# Reading a Designed Interface, Mutation by Mutation: A Minibinder Against a Bacterial DnaA N-terminal Domain

The target is a DnaA N-terminal domain-containing protein from Bacteria.

Target sequence: MPNKTKTASGGKEGALWELQRVLSTEFSKYVLAHPELDVQIPDGAQIVFHMEDNPEFNRWARKVAHSQMAKNQPMIVIKVAGLSPVPPSRLINPQVDLSPAT

Starting binder, the first parent sequence: MSEAEKIAERVEKRAEEYFKKYKERGIPLPPNPEGKRIFLLGQARVMQNMYTRTLREELENAGLNVDPEVTVTVDDDDNFSIEVVLRERKN

In silico complex, binder last:
């Protein structure tokens, strides 16, 4: 197991893991809404994400997947064009209350 | 078993089948235990939201006046579990 947590930069590697985290959760959302896609994925397949126009992530993701996959595990690449935007704020009509907290 | 309980049981079984498939699927995770836990908790929250929506829709499509409360957890062995509580809707 690589011991990257003590020497890992919070910059590039951290950003790559954060993108991996987001893609992983968005993939679950998509698959749960589209069961026909899930049927096409072999049982136990190593999932590797590939983002259009992000070659740095793509190289990193494939390297990480190879380091974690089992000897005879199939590899399936999930290619995406990108991520839909996240709304900037979900607060509805926020108000500041200046009354003393009692 | 009520119709609402039968619907909930079907959704729970579907969720449990996906949990097994997800655990067998090799989505790369951070190598450190804390980072792995954060990933899996995020997955549990997504699954919880998706199965809550699914169950609510199926109950409404069946014309049932029932609100589902769905909880998805992940244990120390990285196993997901689902629990459903059905509550009568008050209007």
């Amino acid at each position: 197991m690589p011991n990257k947590t003590k020497t890992a930069s919070g910059g590039k590697e951290g950003a790559l893991w954060e993108l991996q985290r987001v893609l992983s959760t968005e993939f679950s959302k998509y698959v749960l809404a589209h069961p026909e896609l899930d049927v096409q994925i072999p049982d136990g397949a190593q999932i590797v994400f590939h983002m259009e126009d992000n070659p740095e992530f793509n190289r990193w993701a494939r390297k990480v997947a190879h380091s974690q996959m089992a000897k005879n595990q199939p590899m399936i690449v999930i290619k995406v064009a990108g991520l839909s935007p996240v709304p900037p704020s979900r607060l509805i009509n926020p108000q500041v209350d200046l009354s003393p907290a009692t | 078993m009520s119709e609402a309980e039968k619907i909930a049981e079907r959704v729970e079984k579907r969720a449990e089948e996906y949990f097994k498939k997800y655990k067998e699927r090799g989505i790369p995770l951070p190598p450190n235990p804390e980072g792995k836990r954060i990933f899996l908790l995020g997955q549990a929250r997504v699954m919880q939201n998706m199965y809550t929506r699914t169950l609510r829709e199926e109950l409404e499509n069946a014309g049932l006046n029932v609100d589902p409360e769905v909880t998805v957890t992940v244990d120390d062995d990285d196993n997901f579990s689902i629990e459903v509580v059905l509550r009568e809707r008050k209007n």

Everything that follows, structures and outcomes alike, is an in silico prediction based on how a model scores the interface; none of it is measured.

## 1. Y18->H/N32->E

Y18 sits on the binder's helix 1 and N32 in the loop that follows it. The double mutant is predicted to bind more weakly than the parent sequence, which therefore stays in place. In the parent, Y18 packs on the target's V31 and L32. H18 keeps L32, loses V31, and picks up S28 through packing and a hydrogen bond. Position 32 has no steady target contact with either residue. Histidine's smaller, more polar ring probably covers this greasy patch less well, though the two mutations are not tested separately.

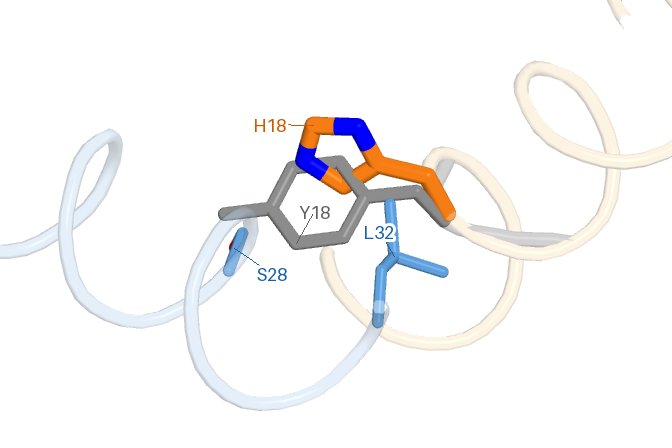
Y18->H beside the target's S28 and L32, with the old side chain in gray, the new one in orange and the target's residues in blue. Dashes in these pictures mark polar contacts in a single prediction; the discussion ignores those that don't recur across predictions.

## 2. E24->L/G42->I

E24 lies near the end of helix 1, and G42 is on helix 2. Together these mutations are predicted to be beneficial, and the mutant becomes the new parent sequence. E24 makes only marginal contact with the target's G44; L24 adds equally slight contacts with A45 and Q73. At position 42, glycine has no side chain to offer, whereas I42 packs on the target's R21. Elsewhere, the binder's K21 no longer packs on D38. The added bulk at 42 is a plausible source of the gain, but the pair cannot say which mutation matters more.

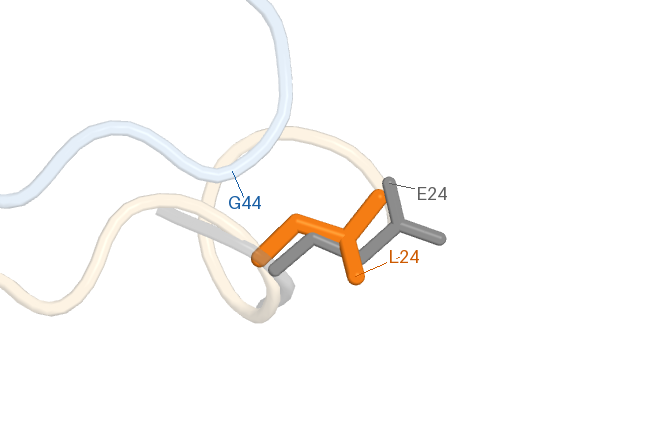
E24->L near the target's G44.

## 3. Q43->E

Q43 is on helix 2, where its side chain hydrogen-bonds to the target's S28. Mutating it to glutamate leaves predicted binding about the same, so the parent sequence is kept. E43 still bonds to S28, adds a hydrogen bond to S24 and packs on T25, while the binder's P28 loses its packing on V64. Glutamate is close to glutamine in size and can also hydrogen-bond to serines, which may be why the exchange is tolerated.

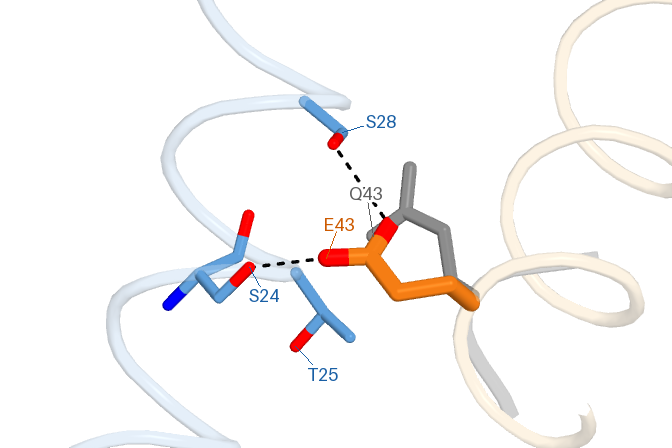
Q43->E beside the target's S24, T25 and S28.

## 4. F39->M

F39, on helix 2, packs on three target residues: W17, Q20 and R21. The methionine mutant has reduced predicted binding and is not carried forward. M39 packs only on R21. Both side chains are hydrophobic, so the likely loss is the broad, flat aromatic ring, which methionine's slender chain does not replace.

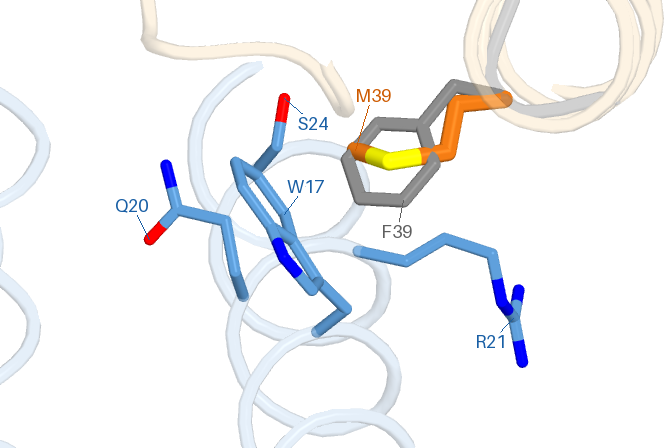
F39->M with the target's W17, Q20, R21 and S24.

## 5. M50->H

M50 lies further along helix 2, packing on the target's K29 and L32. Mutation to histidine is predicted to be beneficial, and H50 joins the parent sequence. The contacts do not readily explain why. H50 keeps L32 but gives up K29. Around it, the binder's Q43 gains a hydrogen bond to the backbone of S24, V46 exchanges packing on T25 for packing on S28, and Y18 loses both its hydrogen bond to S28 and its packing there. With gains and losses this mixed, the cause is best left open.

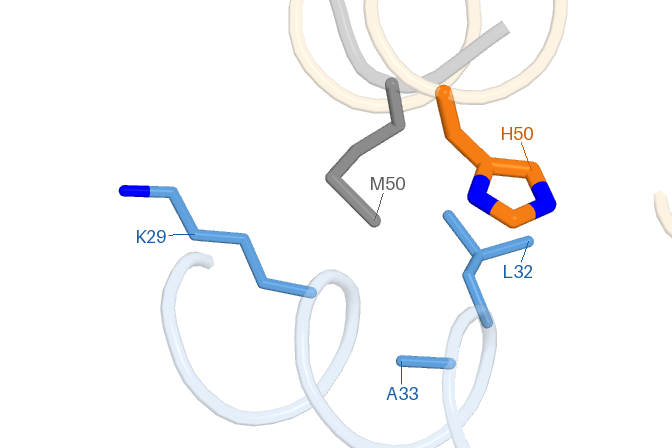
M50->H beside the target's K29, L32 and A33.

## 6. F39->W

Here the helix 2 phenylalanine gives way to a larger aromatic residue. The mutant is predicted to bind more weakly, and the parent sequence keeps F39. This is instructive, because W39 actually touches more of the target: it packs on W17, Q20, R21 and S24, where F39 in the current parent packs on Q20 and R21. At the same time, the binder's Q43 loses its hydrogen bond to the backbone of S24. Tryptophan may simply be too bulky here, with its extra contacts coming at a neighbor's expense.

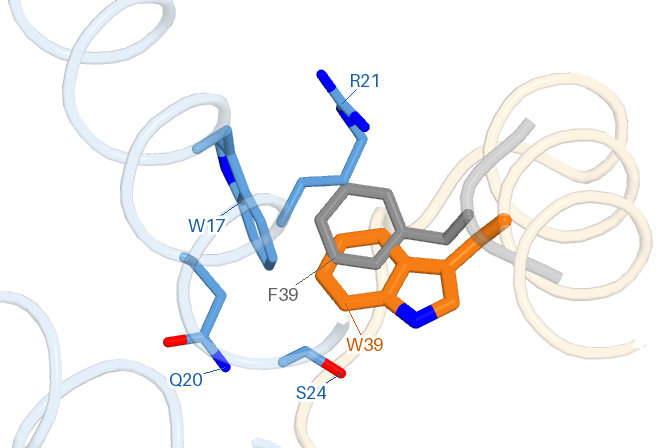
F39->W with the target's W17, Q20, R21 and S24.

## 7. P28->A

P28 is in the loop after helix 1. Its backbone hydrogen-bonds to the target's Q20 while its ring packs on V64 and A65. Trimming it to alanine is predicted to be neutral, and the parent sequence stays as it is. A28 loses V64 and A65, packs on W17 instead, and retains the backbone bond to Q20. That retained bond may be part of why so small a side chain is acceptable.

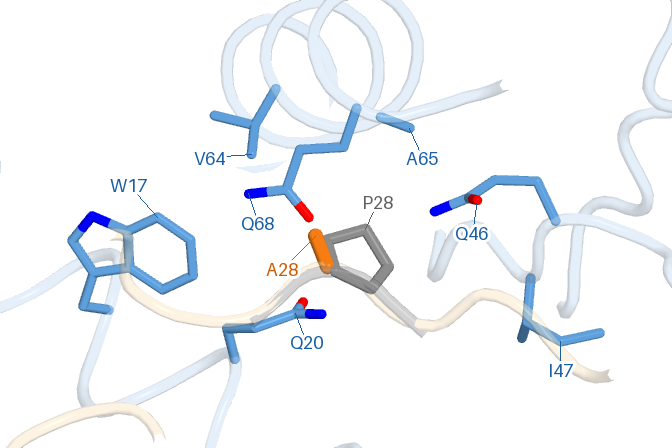
P28->A among target residues including W17, Q20, V64 and A65.

## 8. K21->W/G26->L

K21 is on helix 1, facing the target's D38; G26 is in the following loop, where its backbone bonds to A45, Q46 and I47. The double mutant is predicted to be deleterious and is set aside. W21 gains packing on V31 and I41 and hydrogen-bonds to D38. L26 keeps the backbone bonds to A45 and I47 and packs on Q46, but loses its backbone bond to that residue. Nearby, the binder's R25 gives up its salt bridge with D38. The weakened pairing of positive charge with D38 is a reasonable suspect, although the two mutations cannot be separated.

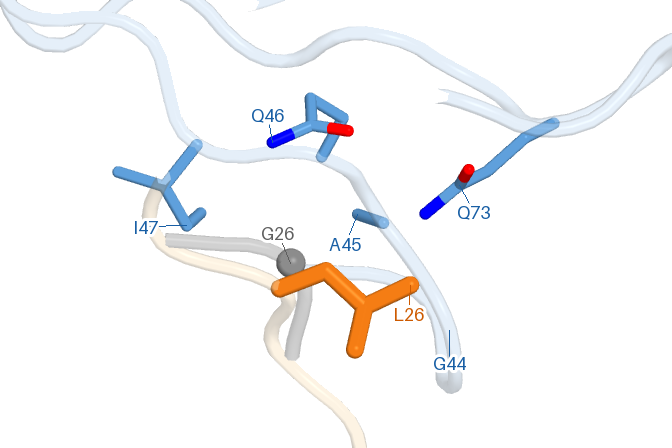
G26->L, from the double mutant, beside the target's A45, Q46 and I47.

## 9. F39->R

Position 39 now receives a long, positively charged side chain. Predicted binding is greatly reduced, and F39 remains in the parent sequence. R39 packs on the target's R21 but no longer on Q20, and the binder's Q43 again loses its bond to the backbone of S24. Arginine replaces an aromatic ring with a charge of the same sign as R21's, a likely reason for so large a drop.

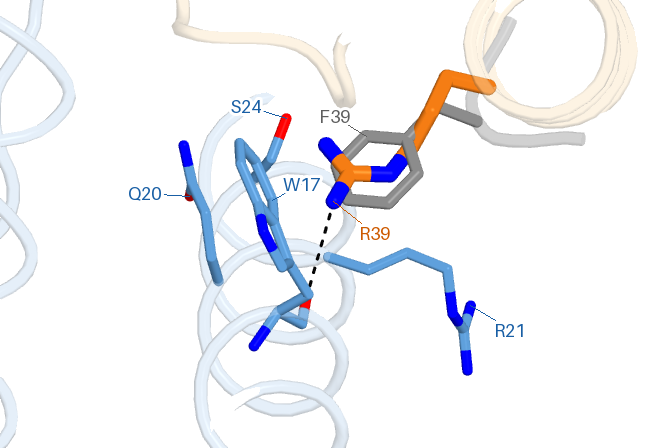
F39->R with the target's W17, Q20, R21 and S24.

## 10. Y18->L

On helix 1, tyrosine is exchanged for a smaller hydrophobic residue. The mutant is predicted to bind more weakly than the parent sequence, which is retained. The contact list offers little explanation: both Y18 and L18 pack on the target's L32, and the binder's P28 even gains packing on Q46. Since L18 is hydrophobic too, what is missing may be tyrosine's larger aromatic ring.

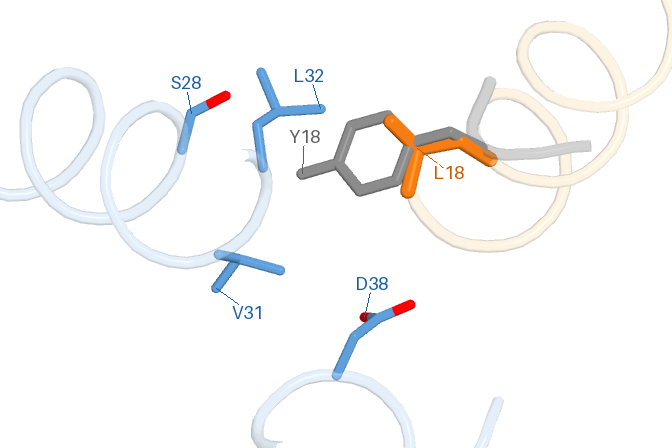
Y18->L beside the target's S28, V31, L32 and D38.

## 11. R25->N

R25 opens the loop after helix 1, forming a salt bridge with the target's D38 and packing on I47. Asparagine in its place is predicted to be deleterious, so R25 stays. N25 finds new partners, hydrogen-bonding to the backbone of G44 and A45, but both original contacts disappear. The binder's G26 also loses its backbone bond to Q46. Asparagine is short and uncharged, and its new hydrogen bonds probably do not make up for the lost salt bridge.

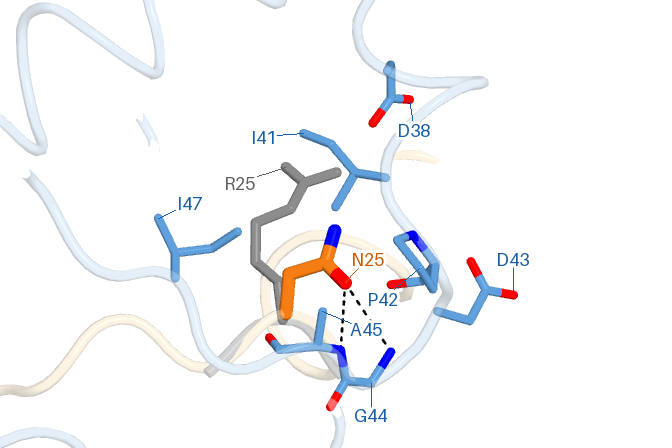
R25->N near target residues including D38, G44, A45 and I47.

## 12. Y18->K/V46->G

Y18 is on helix 1; V46 is on helix 2, packing on the target's S28 and K29. With both mutated, predicted binding is far lower, and the parent sequence is unchanged. K18 still packs on L32 and gains a salt bridge with D38, yet G46 has no steady target contact at all. Losing valine's side chain may contribute, as may losing tyrosine's ring, but this mutant does not tell the two apart.

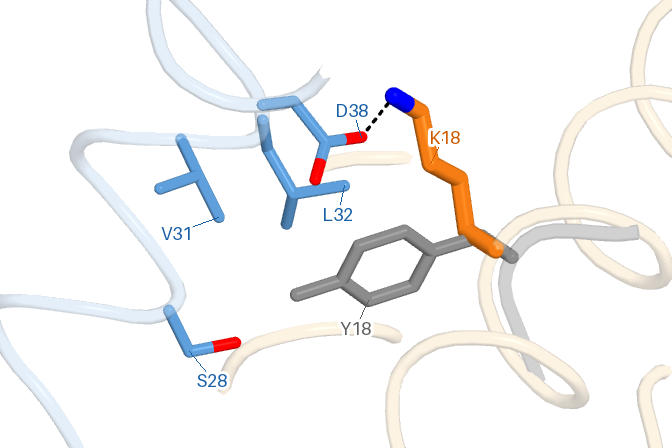
Y18->K, from the double mutant, beside the target's S28, V31, L32 and D38.

## 13. P28->K

Lysine replaces the loop proline. The mutant is predicted to bind much more weakly and is not kept. This happens even though K28 holds the backbone bond to Q20, still packs on V64, and adds W17, Q46 and Q68. Its neighbors fare worse: the binder's G26 and L29 lose their backbone bonds to Q46 and Q68, and F39 trades Q20 for S24. A likely problem is the positive charge, placed next to largely nonpolar residues such as W17 and V64.

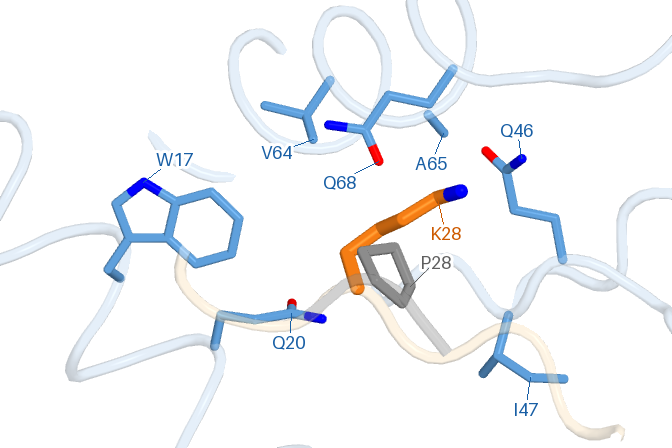
P28->K among target residues including W17, Q20, Q46, V64 and Q68.

## 14. G26->R/L29->P

Both mutations fall in the loop after helix 1, where G26 and L29 each hydrogen-bond to the target through their backbones. The pair is predicted to be strongly deleterious, and the parent sequence stands. R26 preserves the bonds to A45, Q46 and I47 and adds packing on Q46. P29, by contrast, loses the backbone bond to Q68 and sits only loosely against W17 and Q68. Proline's restricted backbone may explain that lost bond, but how much each mutation costs remains unresolved.

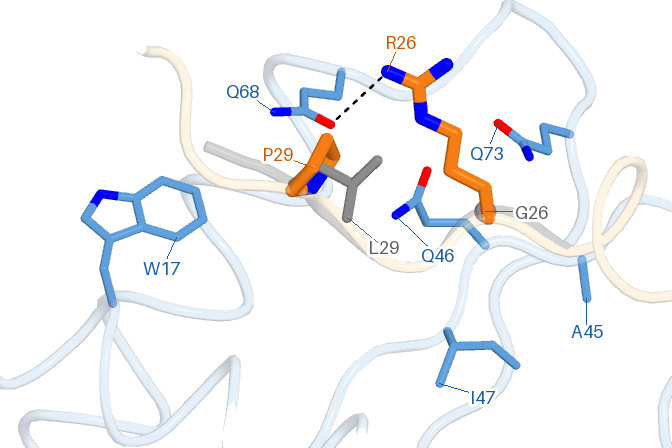
G26->R and L29->P near target residues including A45, Q46, I47 and Q68.

## 15. P28->L

The loop proline is mutated once more, this time to a larger hydrophobic residue. Predicted binding is essentially unchanged, and the parent sequence keeps its proline. L28 maintains the backbone bond to Q20 and the packing on V64 and A65, while adding W17, Q20 and A61. An uncharged side chain seems to suit this nonpolar surface, yet the wider contact brings no clear predicted gain.

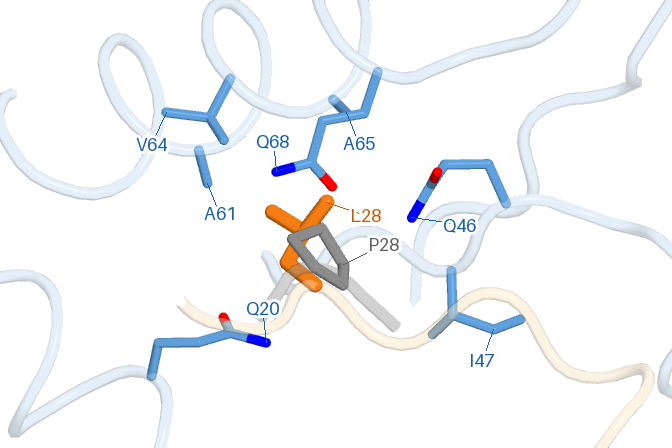
P28->L among target residues including Q20, A61, V64 and A65.

## 16. L24->R

Position 24, near the end of helix 1, holds the leucine introduced earlier, which only grazes the target's G44, A45 and Q73. The arginine mutant is predicted to bind more tightly and becomes the new parent sequence. R24 packs on D43 and forms a salt bridge with it. Opposite charges meeting at a spot where leucine had little to hold is the natural explanation.

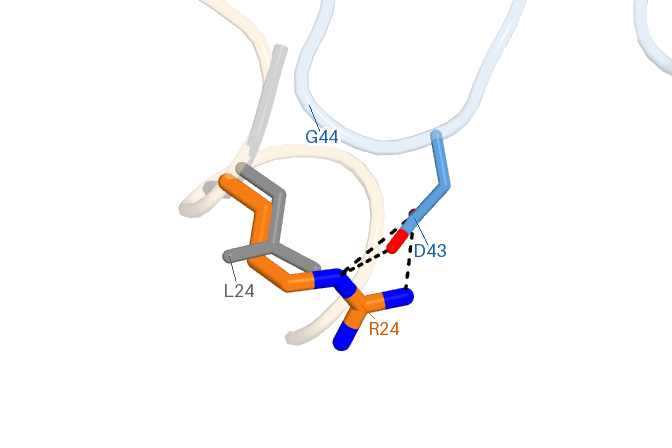
L24->R beside the target's D43 and G44.

## 17. K21->L/V46->S

K21, on helix 1, forms a salt bridge with the target's D38; V46, on helix 2, packs on S28 and K29. Mutating both leaves predicted binding greatly reduced, and neither mutation is retained. L21 still packs on D38 but cannot pair with its charge, and S46 makes only faint contact with T25 and K29. Elsewhere, the binder's I27 loses the target's F27, and I42 loses T25. A lost charge pair and a lost hydrophobic contact could each be at fault.

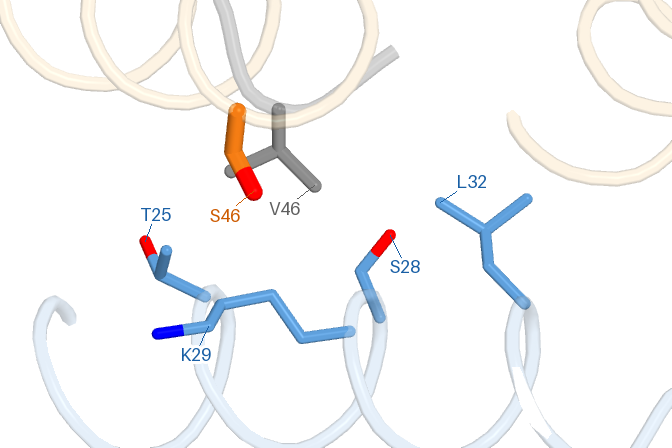
V46->S, from the double mutant, beside the target's T25, S28, K29 and L32.

## 18. R25->H/L29->F

Two loop positions change here. The mutant is predicted to bind more weakly, leaving the parent sequence as it was. R25 has a salt bridge with the target's D38 and packs on I41 and I47; H25 leaves all three, packing on D43 and G44 and hydrogen-bonding to the backbone of A45. F29 keeps the backbone bond to Q68 that L29 makes. The lost salt bridge is the clearest change, though a cost from F29 cannot be excluded.

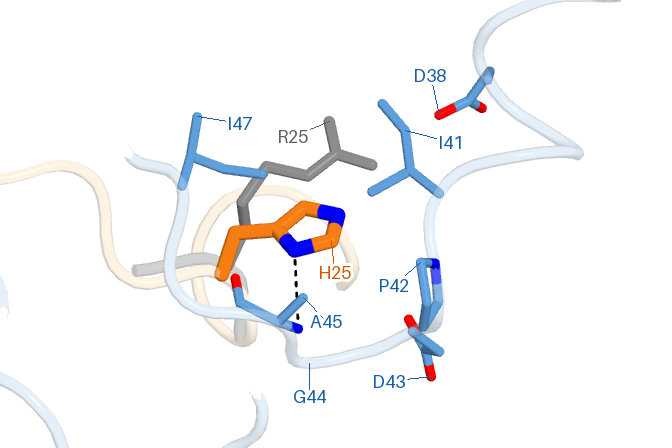
R25->H near target residues including D38, D43, G44 and A45.

## 19. R25->F

Arginine 25 is replaced by a hydrophobic aromatic residue. Predicted binding falls sharply, and the parent sequence retains R25. F25 packs on the target's I41 but loses I47 and the salt bridge with D38. Meanwhile, the binder's Y18 gains V31 and I27 loses F27. Phenylalanine can share in the packing but carries no charge to answer D38, which probably accounts for much of the loss.

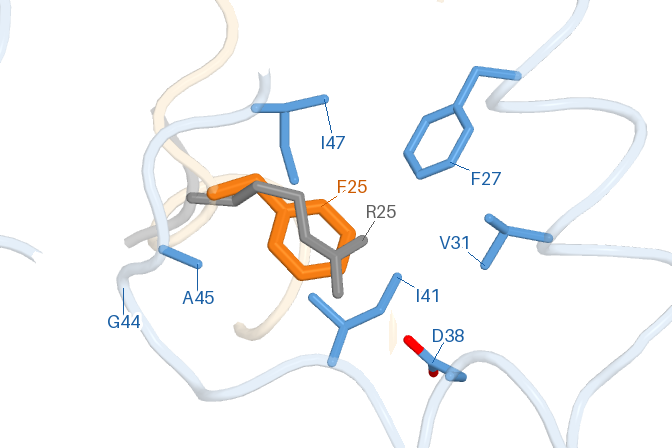
R25->F near target residues including D38, I41 and I47.

## The best design

The best design overall is the parent sequence established by L24->R. It differs from the starting binder at three positions, E24->R, G42->I and M50->H, and is predicted to bind far more tightly.

Final binder: MSEAEKIAERVEKRAEEYFKKYKRRGIPLPPNPEGKRIFLLIQARVMQNHYTRTLREELENAGLNVDPEVTVTVDDDDNFSIEVVLRERKN

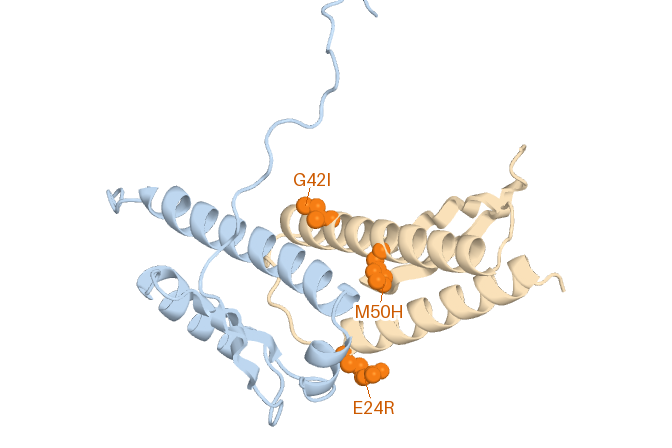
The whole final complex, with the target in pale blue, the binder in pale orange and the side chains that differ from the start as orange spheres.

## What this target wants from a binder

The predictions favor positive charge facing the target's acidic residues. R25 is the best-supported case: asparagine and phenylalanine are each worse alone, and histidine is worse alongside a second mutation. Arginine at 24 pairs with D43 and improves on leucine. K21 also faces D38, but its replacements were tried only in pairs, so its own importance is less certain.

On helix 2, position 39 favors phenylalanine: methionine, tryptophan and arginine all do worse, so avoid losing the ring, enlarging it or adding charge. On helix 1, position 18 favors tyrosine. Leucine alone is worse, and histidine and lysine also lose, though in double mutants. V46 probably benefits from being hydrophobic, since both mutants lacking it fall far, but each carries another mutation. I42 and H50 belong to the best design, with the benefit of isoleucine not isolated and that of histidine unexplained.

The loop from 26 to 29 relies heavily on backbone hydrogen bonds. Position 28 accepts proline, alanine or leucine but not lysine, so keep it uncharged. G26 and L29 are best left alone, as every mutant that changes them does worse, always in a pair. Position 43 accepts glutamine or glutamate, both able to hydrogen-bond to the target's serines.

Finally, more contacts do not guarantee a better prediction. W39 and K28 both touch more of the target than the residues they replace, and both are predicted to weaken binding.